A binder for this bacterial SCP2 domain-containing protein has to cover a largely helical surface where oily side chains lie next to polar and charged ones. The chemical problem is to shield the first kind from water without burying the second kind unpaired. Every structure and binding verdict here is a prediction, untested by experiment.

The target sequence: MARSVQQILEDVKGRGFDARLQHIKASYRFDIEGAGAYRIEVDHGRLTVREDAGPAECVIACSAQELVRIVEGAQNMLTAFMQGRVRIEGDLALAKLFHGLHARPQEGARA

The starting binder, a 92-residue minibinder with three helices: DEEDEEIEDELWERAYRVLELRRRFRRLASEAHSRTAREHAREFYRLFAQLLKVLHEPDLPKKLRKFKKIERELREVLRKLEASFARERAAQ

At the outset, binder Trp12 lies among the target's Met77, Leu78, Phe81, Ile88, Leu92, Lys96 and His99, while side chains from all three binder helices gather around target Met82. Swaps are always made in the binder, and each step is compared with the working design, the best one so far.

The first step changes Asp9 to Leu, Ala15 to Leu, Tyr16 to Ile and Leu55 to Phe. Predicted affinity falls sharply, and no reliable complex emerges. Leucine cannot form the salt bridge that Asp9 makes with target Lys96, and larger residues at 15 and 55 may crowd target Met82, which both originals touch. Without a trustworthy structure, these remain guesses.

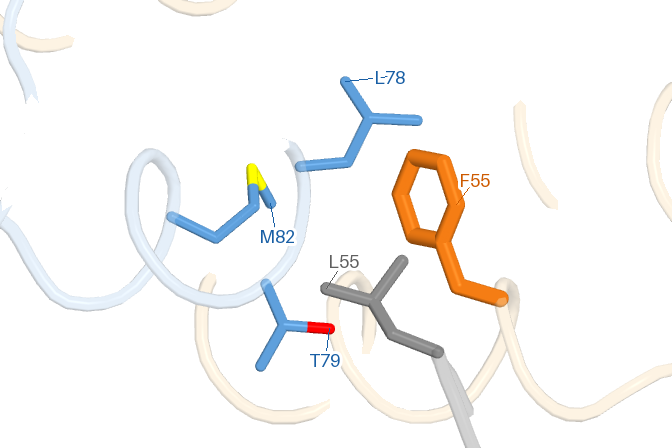
Leu55 to Phe beside target Leu78, Thr79 and Met82, with the old side chain gray, the new one orange and target residues blue. Only one of the repeated predictions is pictured each time, with dashes for its possible hydrogen bonds; a bond that most other predictions lack is treated as absent in the text.

Next come Leu19 to Ala, Leu52 to Ile, Ser84 to Val and Ala86 to Glu. This variant is predicted to bind better, and all four swaps enter the working design. Positions 19 and 52 both release target Met82 while keeping target Phe81 and Gln83, respectively. Binder Tyr16 now reaches Phe81, and binder Arg22 forms a hydrogen bond to the backbone of Gln83. The smaller residue at 19 may let the first helix settle differently, though no swap is isolated. Binder positions 84 and 86 make no lasting target contact.

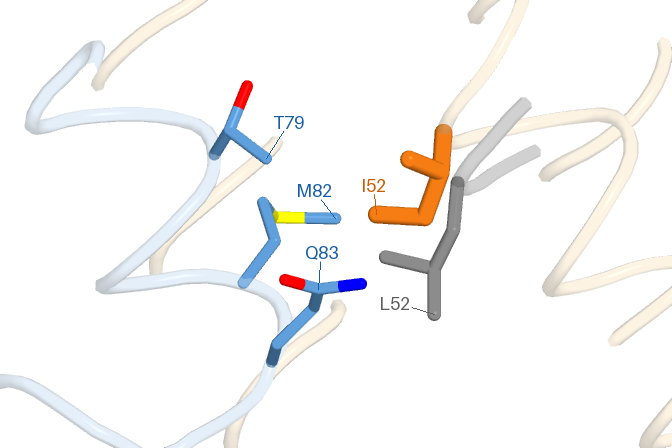
Leu52 to Ile near target Thr79, Met82 and Gln83.

With Tyr16 to Ile and His56 to Lys, the design underperforms badly in silico. Ile16, on the first helix, keeps target Leu92 but loses Phe81, and the binder shifts, gaining a salt bridge from its Glu13 to target Lys96. Neither residue at 56 holds on to the target. Isoleucine branches close to the backbone and may fit awkwardly here, a suspicion consistent with the first step.

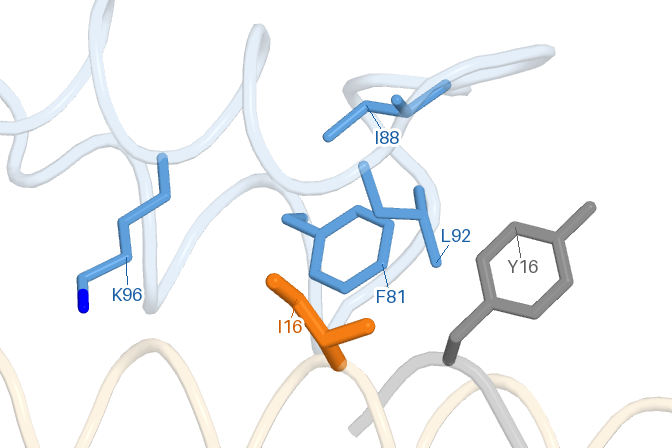
Tyr16 to Ile among target Phe81, Ile88, Leu92 and Lys96.

The following step combines Tyr16 to Phe, Ala19 to Ile, Arg22 to Leu and Leu55 to Thr. Predicted affinity is essentially unchanged, so none is adopted. In a shifted pose, Phe16 adds target Ile88 to its partners and Ile19 adds target Met82. Leu22 loses the hydrogen bond to target Gln83, while Thr55 gives up target Leu78 and Met82 and hydrogen bonds to target Thr79. Gains and losses plausibly cancel.

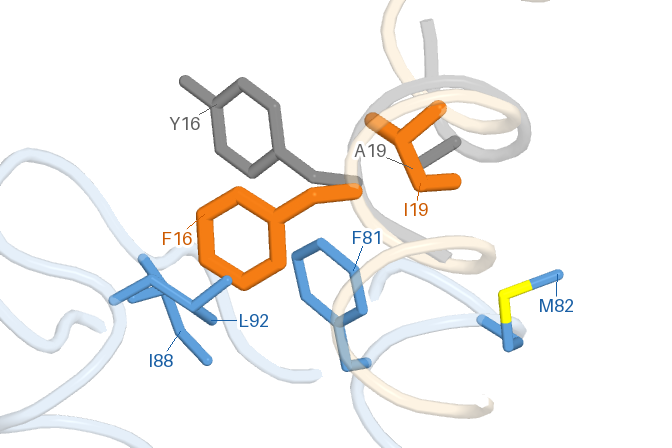
Tyr16 to Phe and Ala19 to Ile with target Phe81, Met82, Ile88 and Leu92.

Changing Asp9 to Thr and Tyr16 to Ala raises predicted affinity, and both swaps are carried forward. Thr9 replaces the salt bridge to target Lys96 with a hydrogen bond. Ala16 lets go of target Leu92 but still touches Phe81, which binder Trp12 and Ala15 now meet as well. Ala15 also gains target Leu78. An aromatic ring is evidently dispensable at 16, and removing it may bring the helix closer, although Thr9 could share the credit.

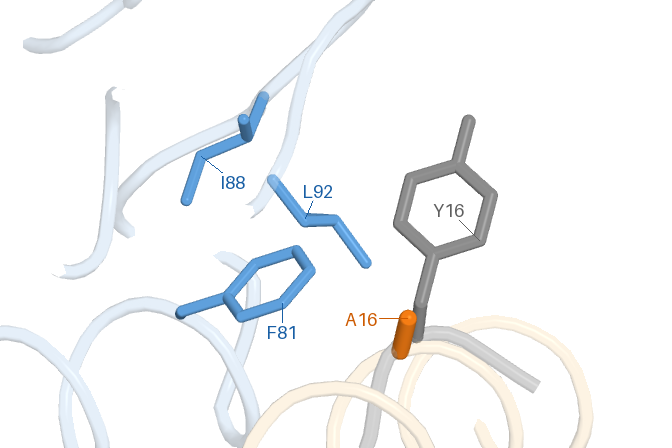
Tyr16 to Ala beside target Phe81, Ile88 and Leu92.

Ala19 to Lys, Arg22 to Asn, Phe48 to Tyr and Ile52 to Leu are then made together, giving a variant predicted to bind much worse. Lys19 and Tyr48 form hydrogen bonds to the target backbone, at Phe81 and Met82 respectively. However, Asn22 cannot hold target Gln83, Leu52 loses target Thr79, and binder Ala16 comes away from Phe81. Polar groups must shed water to enter an oily patch, and the new bonds may not repay that cost.

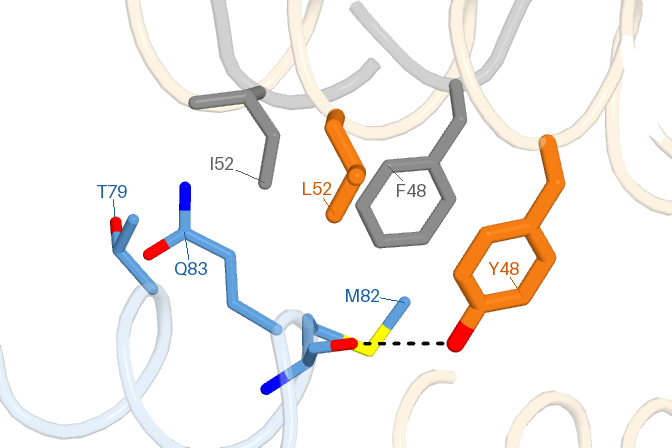
Ile52 to Leu and Phe48 to Tyr near target Thr79, Met82 and Gln83.

The pair Glu13 to Gln and His56 to Met performs about as well in silico as the working design and is set aside. Position 13 only grazes target Leu92, whether charged or neutral. Met56, on the second helix, picks up target Gly108, but this contact brings no evident benefit.

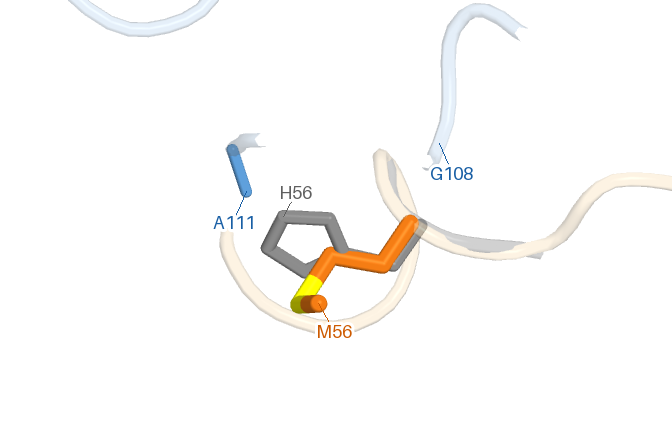
His56 to Met with target Gly108 and Ala111.

Another step makes the swaps Lys53 to Ala, Ile70 to Leu and Ala83 to Gly. Predicted affinity holds level, and the working design stands. None of these binder positions engages the target steadily, before or after. Elsewhere, binder Leu55 loses target Leu78, and binder Arg23 is no longer close to the like charge of target Arg87.

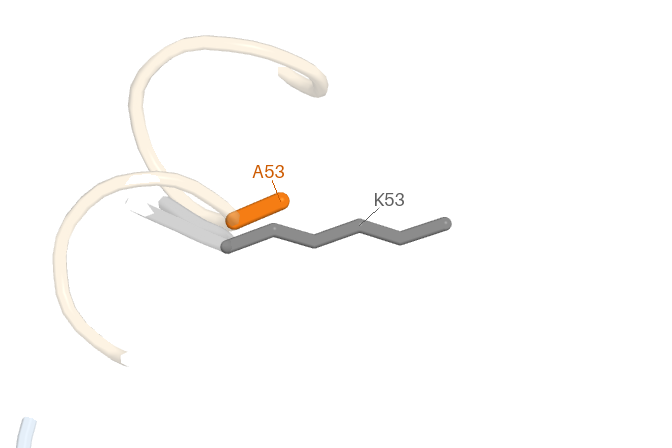
Lys53 to Ala, with no target residue near enough to draw.

Glu13 to Gln and His56 to Met return, joined by Ala32 to Val. There is no appreciable change in predicted binding, and nothing is kept. Val32 sits in a loop without a steady target partner, and Gln13 again skims target Leu92. Met56 now brushes target Ala109, suggesting that it has no fixed resting place.

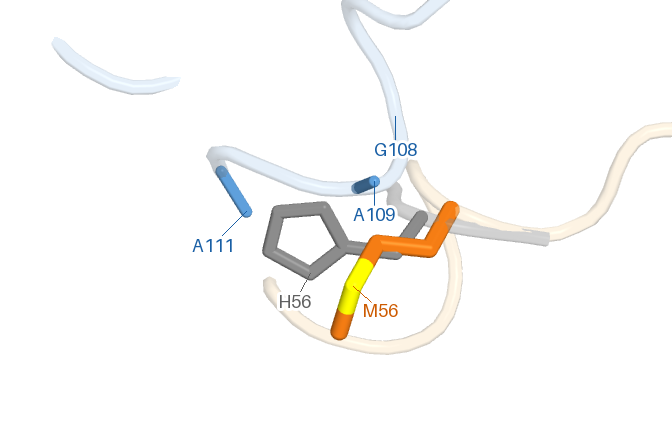
His56 to Met near target Gly108, Ala109 and Ala111.

When Glu13 to Leu accompanies Phe67 to His, the design is predicted to bind worse. Leu13 does no more against target Leu92 than glutamate does. Phe67, on the third helix, rests against target Met82, whereas His67 hardly reaches it. The smaller, more polar ring is a poorer partner for methionine and is the likelier cause.

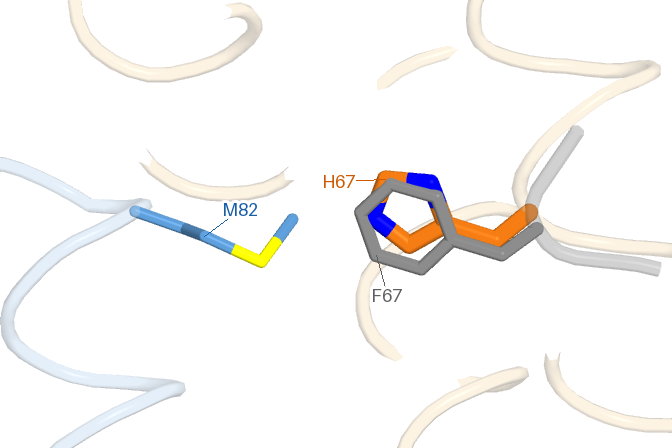
Phe67 to His beside target Met82.

The next variant carries Glu8 to Asp, Arg22 to Ser and Leu51 to Pro. It underperforms in silico. Position 8 stays at the fringe of target Lys96, while Ser22 loses both the packing and the hydrogen bond at target Gln83. Pro51 still touches target Met82, but neighboring binder Ile52 no longer does. Proline lacks the amide hydrogen that a helix needs, so distortion of the second helix may add to the loss.

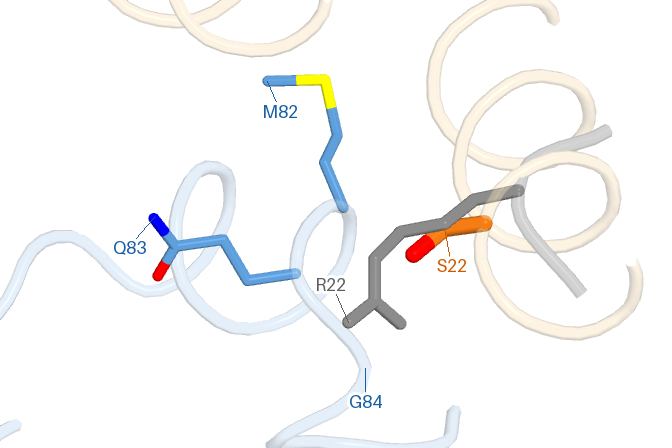
Arg22 to Ser near target Met82, Gln83 and Gly84.

Glu8 to Asp is tried again, now with Ala15 to Gly and His56 to Met. The result outperforms the working design in silico and replaces it. Ala15 lies against target Leu78, Phe81 and Met82, which Gly15 only just touches, and binder Val18 regains Met82. Asp8 remains marginal to target Lys96, and Met56 has no steady partner. Losing a methyl group may ease a tight fit, but the contacts do not clearly explain the gain, and the glycine is never tested alone.

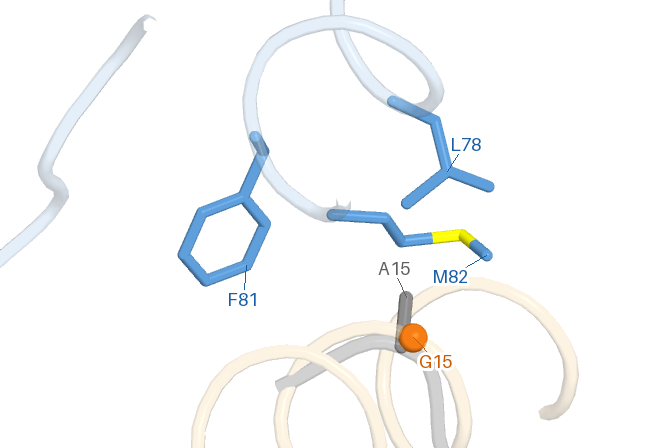
Ala15 to Gly facing target Leu78, Phe81 and Met82.

Four swaps on the first helix follow: Asp4 to Asn, Asp8 to Asn, Leu11 to His and Ala19 to His. The variant is predicted to bind far worse and cannot be placed on the target with confidence. Positions 4, 8 and 11 have little or no target contact beforehand, whereas Ala19 sits against target Phe81. A bulky polar ring there is a reasonable suspect, though removing two negative charges may also matter.

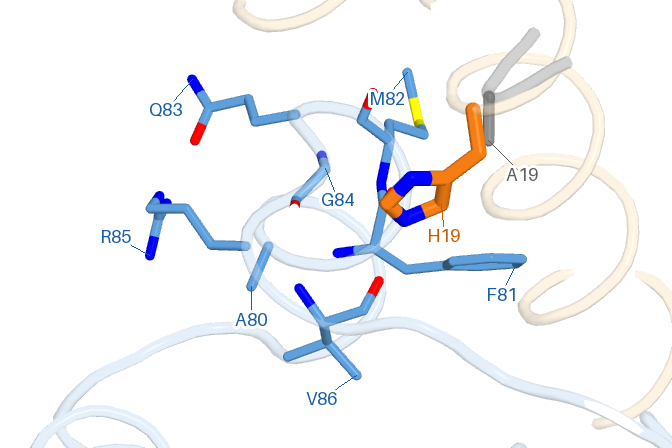
Ala19 to His, overlaid on the earlier design's pose, near target Phe81, Met82 and Gln83.

With Asp8 to Tyr, Thr9 to Val, Arg22 to Trp and Leu55 to Val, predicted affinity falls. Tyr8 and Val9 both pack against target Lys96, which their predecessors by now only graze. Trp22 touches target Gln83 without the hydrogen bond, and Val55 trades target Thr79 and Met82 for Asn76 and Leu78. Binder Trp12 also loses target His99, and Ala19 moves from target Phe81 to Met82. The added contacts apparently fail to offset these disturbances.

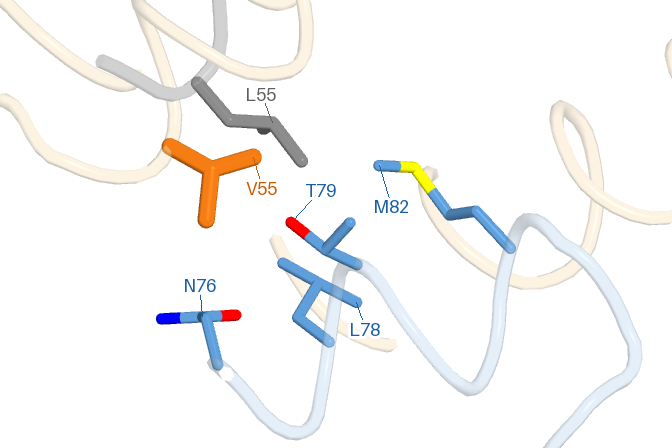
Leu55 to Val among target Asn76, Leu78, Thr79 and Met82.

Ser34 to Pro in a loop, Glu39 to Arg in the second helix and Leu81 to Phe in the third leave predicted affinity about where it is, and they are not retained. None of these binder positions has a lasting target contact, which probably explains why even a charge reversal is tolerated. Binder Leu51 slips off target Met82 without an evident net cost.

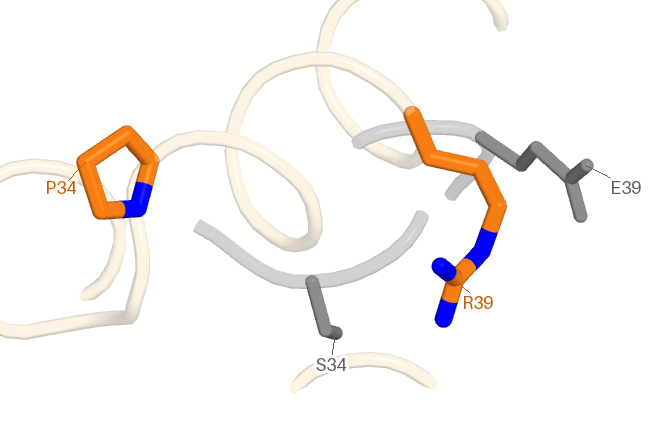
Ser34 to Pro and Glu39 to Arg, with the old binder overlaid on the new pose and no target residue close enough to draw.

Leu11 to Pro is paired with Ala19 to Ser, and predicted affinity drops steeply, with no dependable pose. Leu11 scarcely touches target Leu78, but it directly precedes binder Trp12, so a proline could bend the helix at a central contact. Serine also brings a hydroxyl to where alanine meets target Phe81. The two effects cannot be separated.

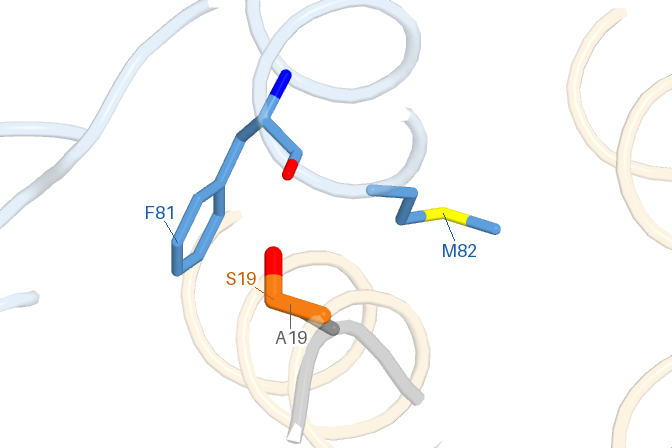
Ala19 to Ser, overlaid on the earlier design's pose, beside target Phe81 and Met82.

The best design overall is the one formed by the step that introduces Gly15. It differs from the start in carrying Asp8, Thr9, Gly15, Ala16, Ala19, Ile52, Met56, Val84 and Glu86, and it is predicted to bind far better, through a confidently modelled interface.

Its sequence: DEEDEEIDTELWERGARVAELRRRFRRLASEAHSRTAREHAREFYRLFAQLIKVLMEPDLPKKLRKFKKIERELREVLRKLEAVFERERAAQ

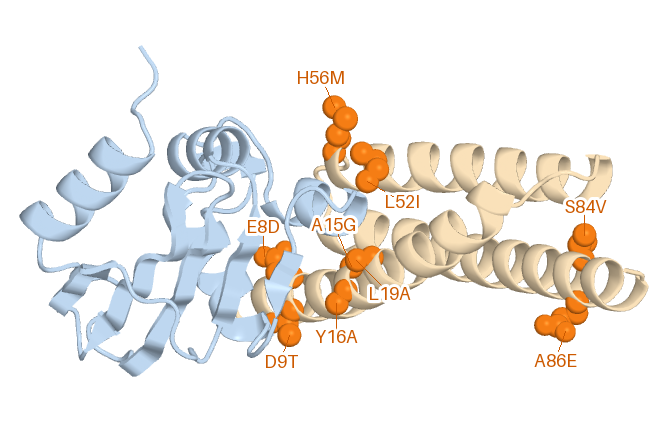
The whole final complex, with the target pale blue, the binder pale orange and side chains that differ from the start as orange spheres.

For this target, the predictions favor a large aromatic residue followed by small ones along the first helix. Binder Trp12, never itself varied, lies among target Met77, Leu78, Phe81, Leu92, Ala95, Lys96 and His99. Glycine at 15 and alanine at 16 and 19 appear to leave room for Phe81, although Phe16 and Ile19 are tolerated in one combination. Target Met82 is best surrounded by nonpolar side chains, here binder Val18, Phe48, Leu51, Ile52, Leu55 and Phe67.

At the edges, binder Arg22 hydrogen bonds to the backbone of target Gln83, and no variant that replaces it improves. Binder Glu5 forms a salt bridge with target Lys96. Because the swaps come in groups, the cautions are inferences: the predictions argue against polar residues at 19 or 67, isoleucine at 16, added bulk at 15 and proline inside the contacting helices.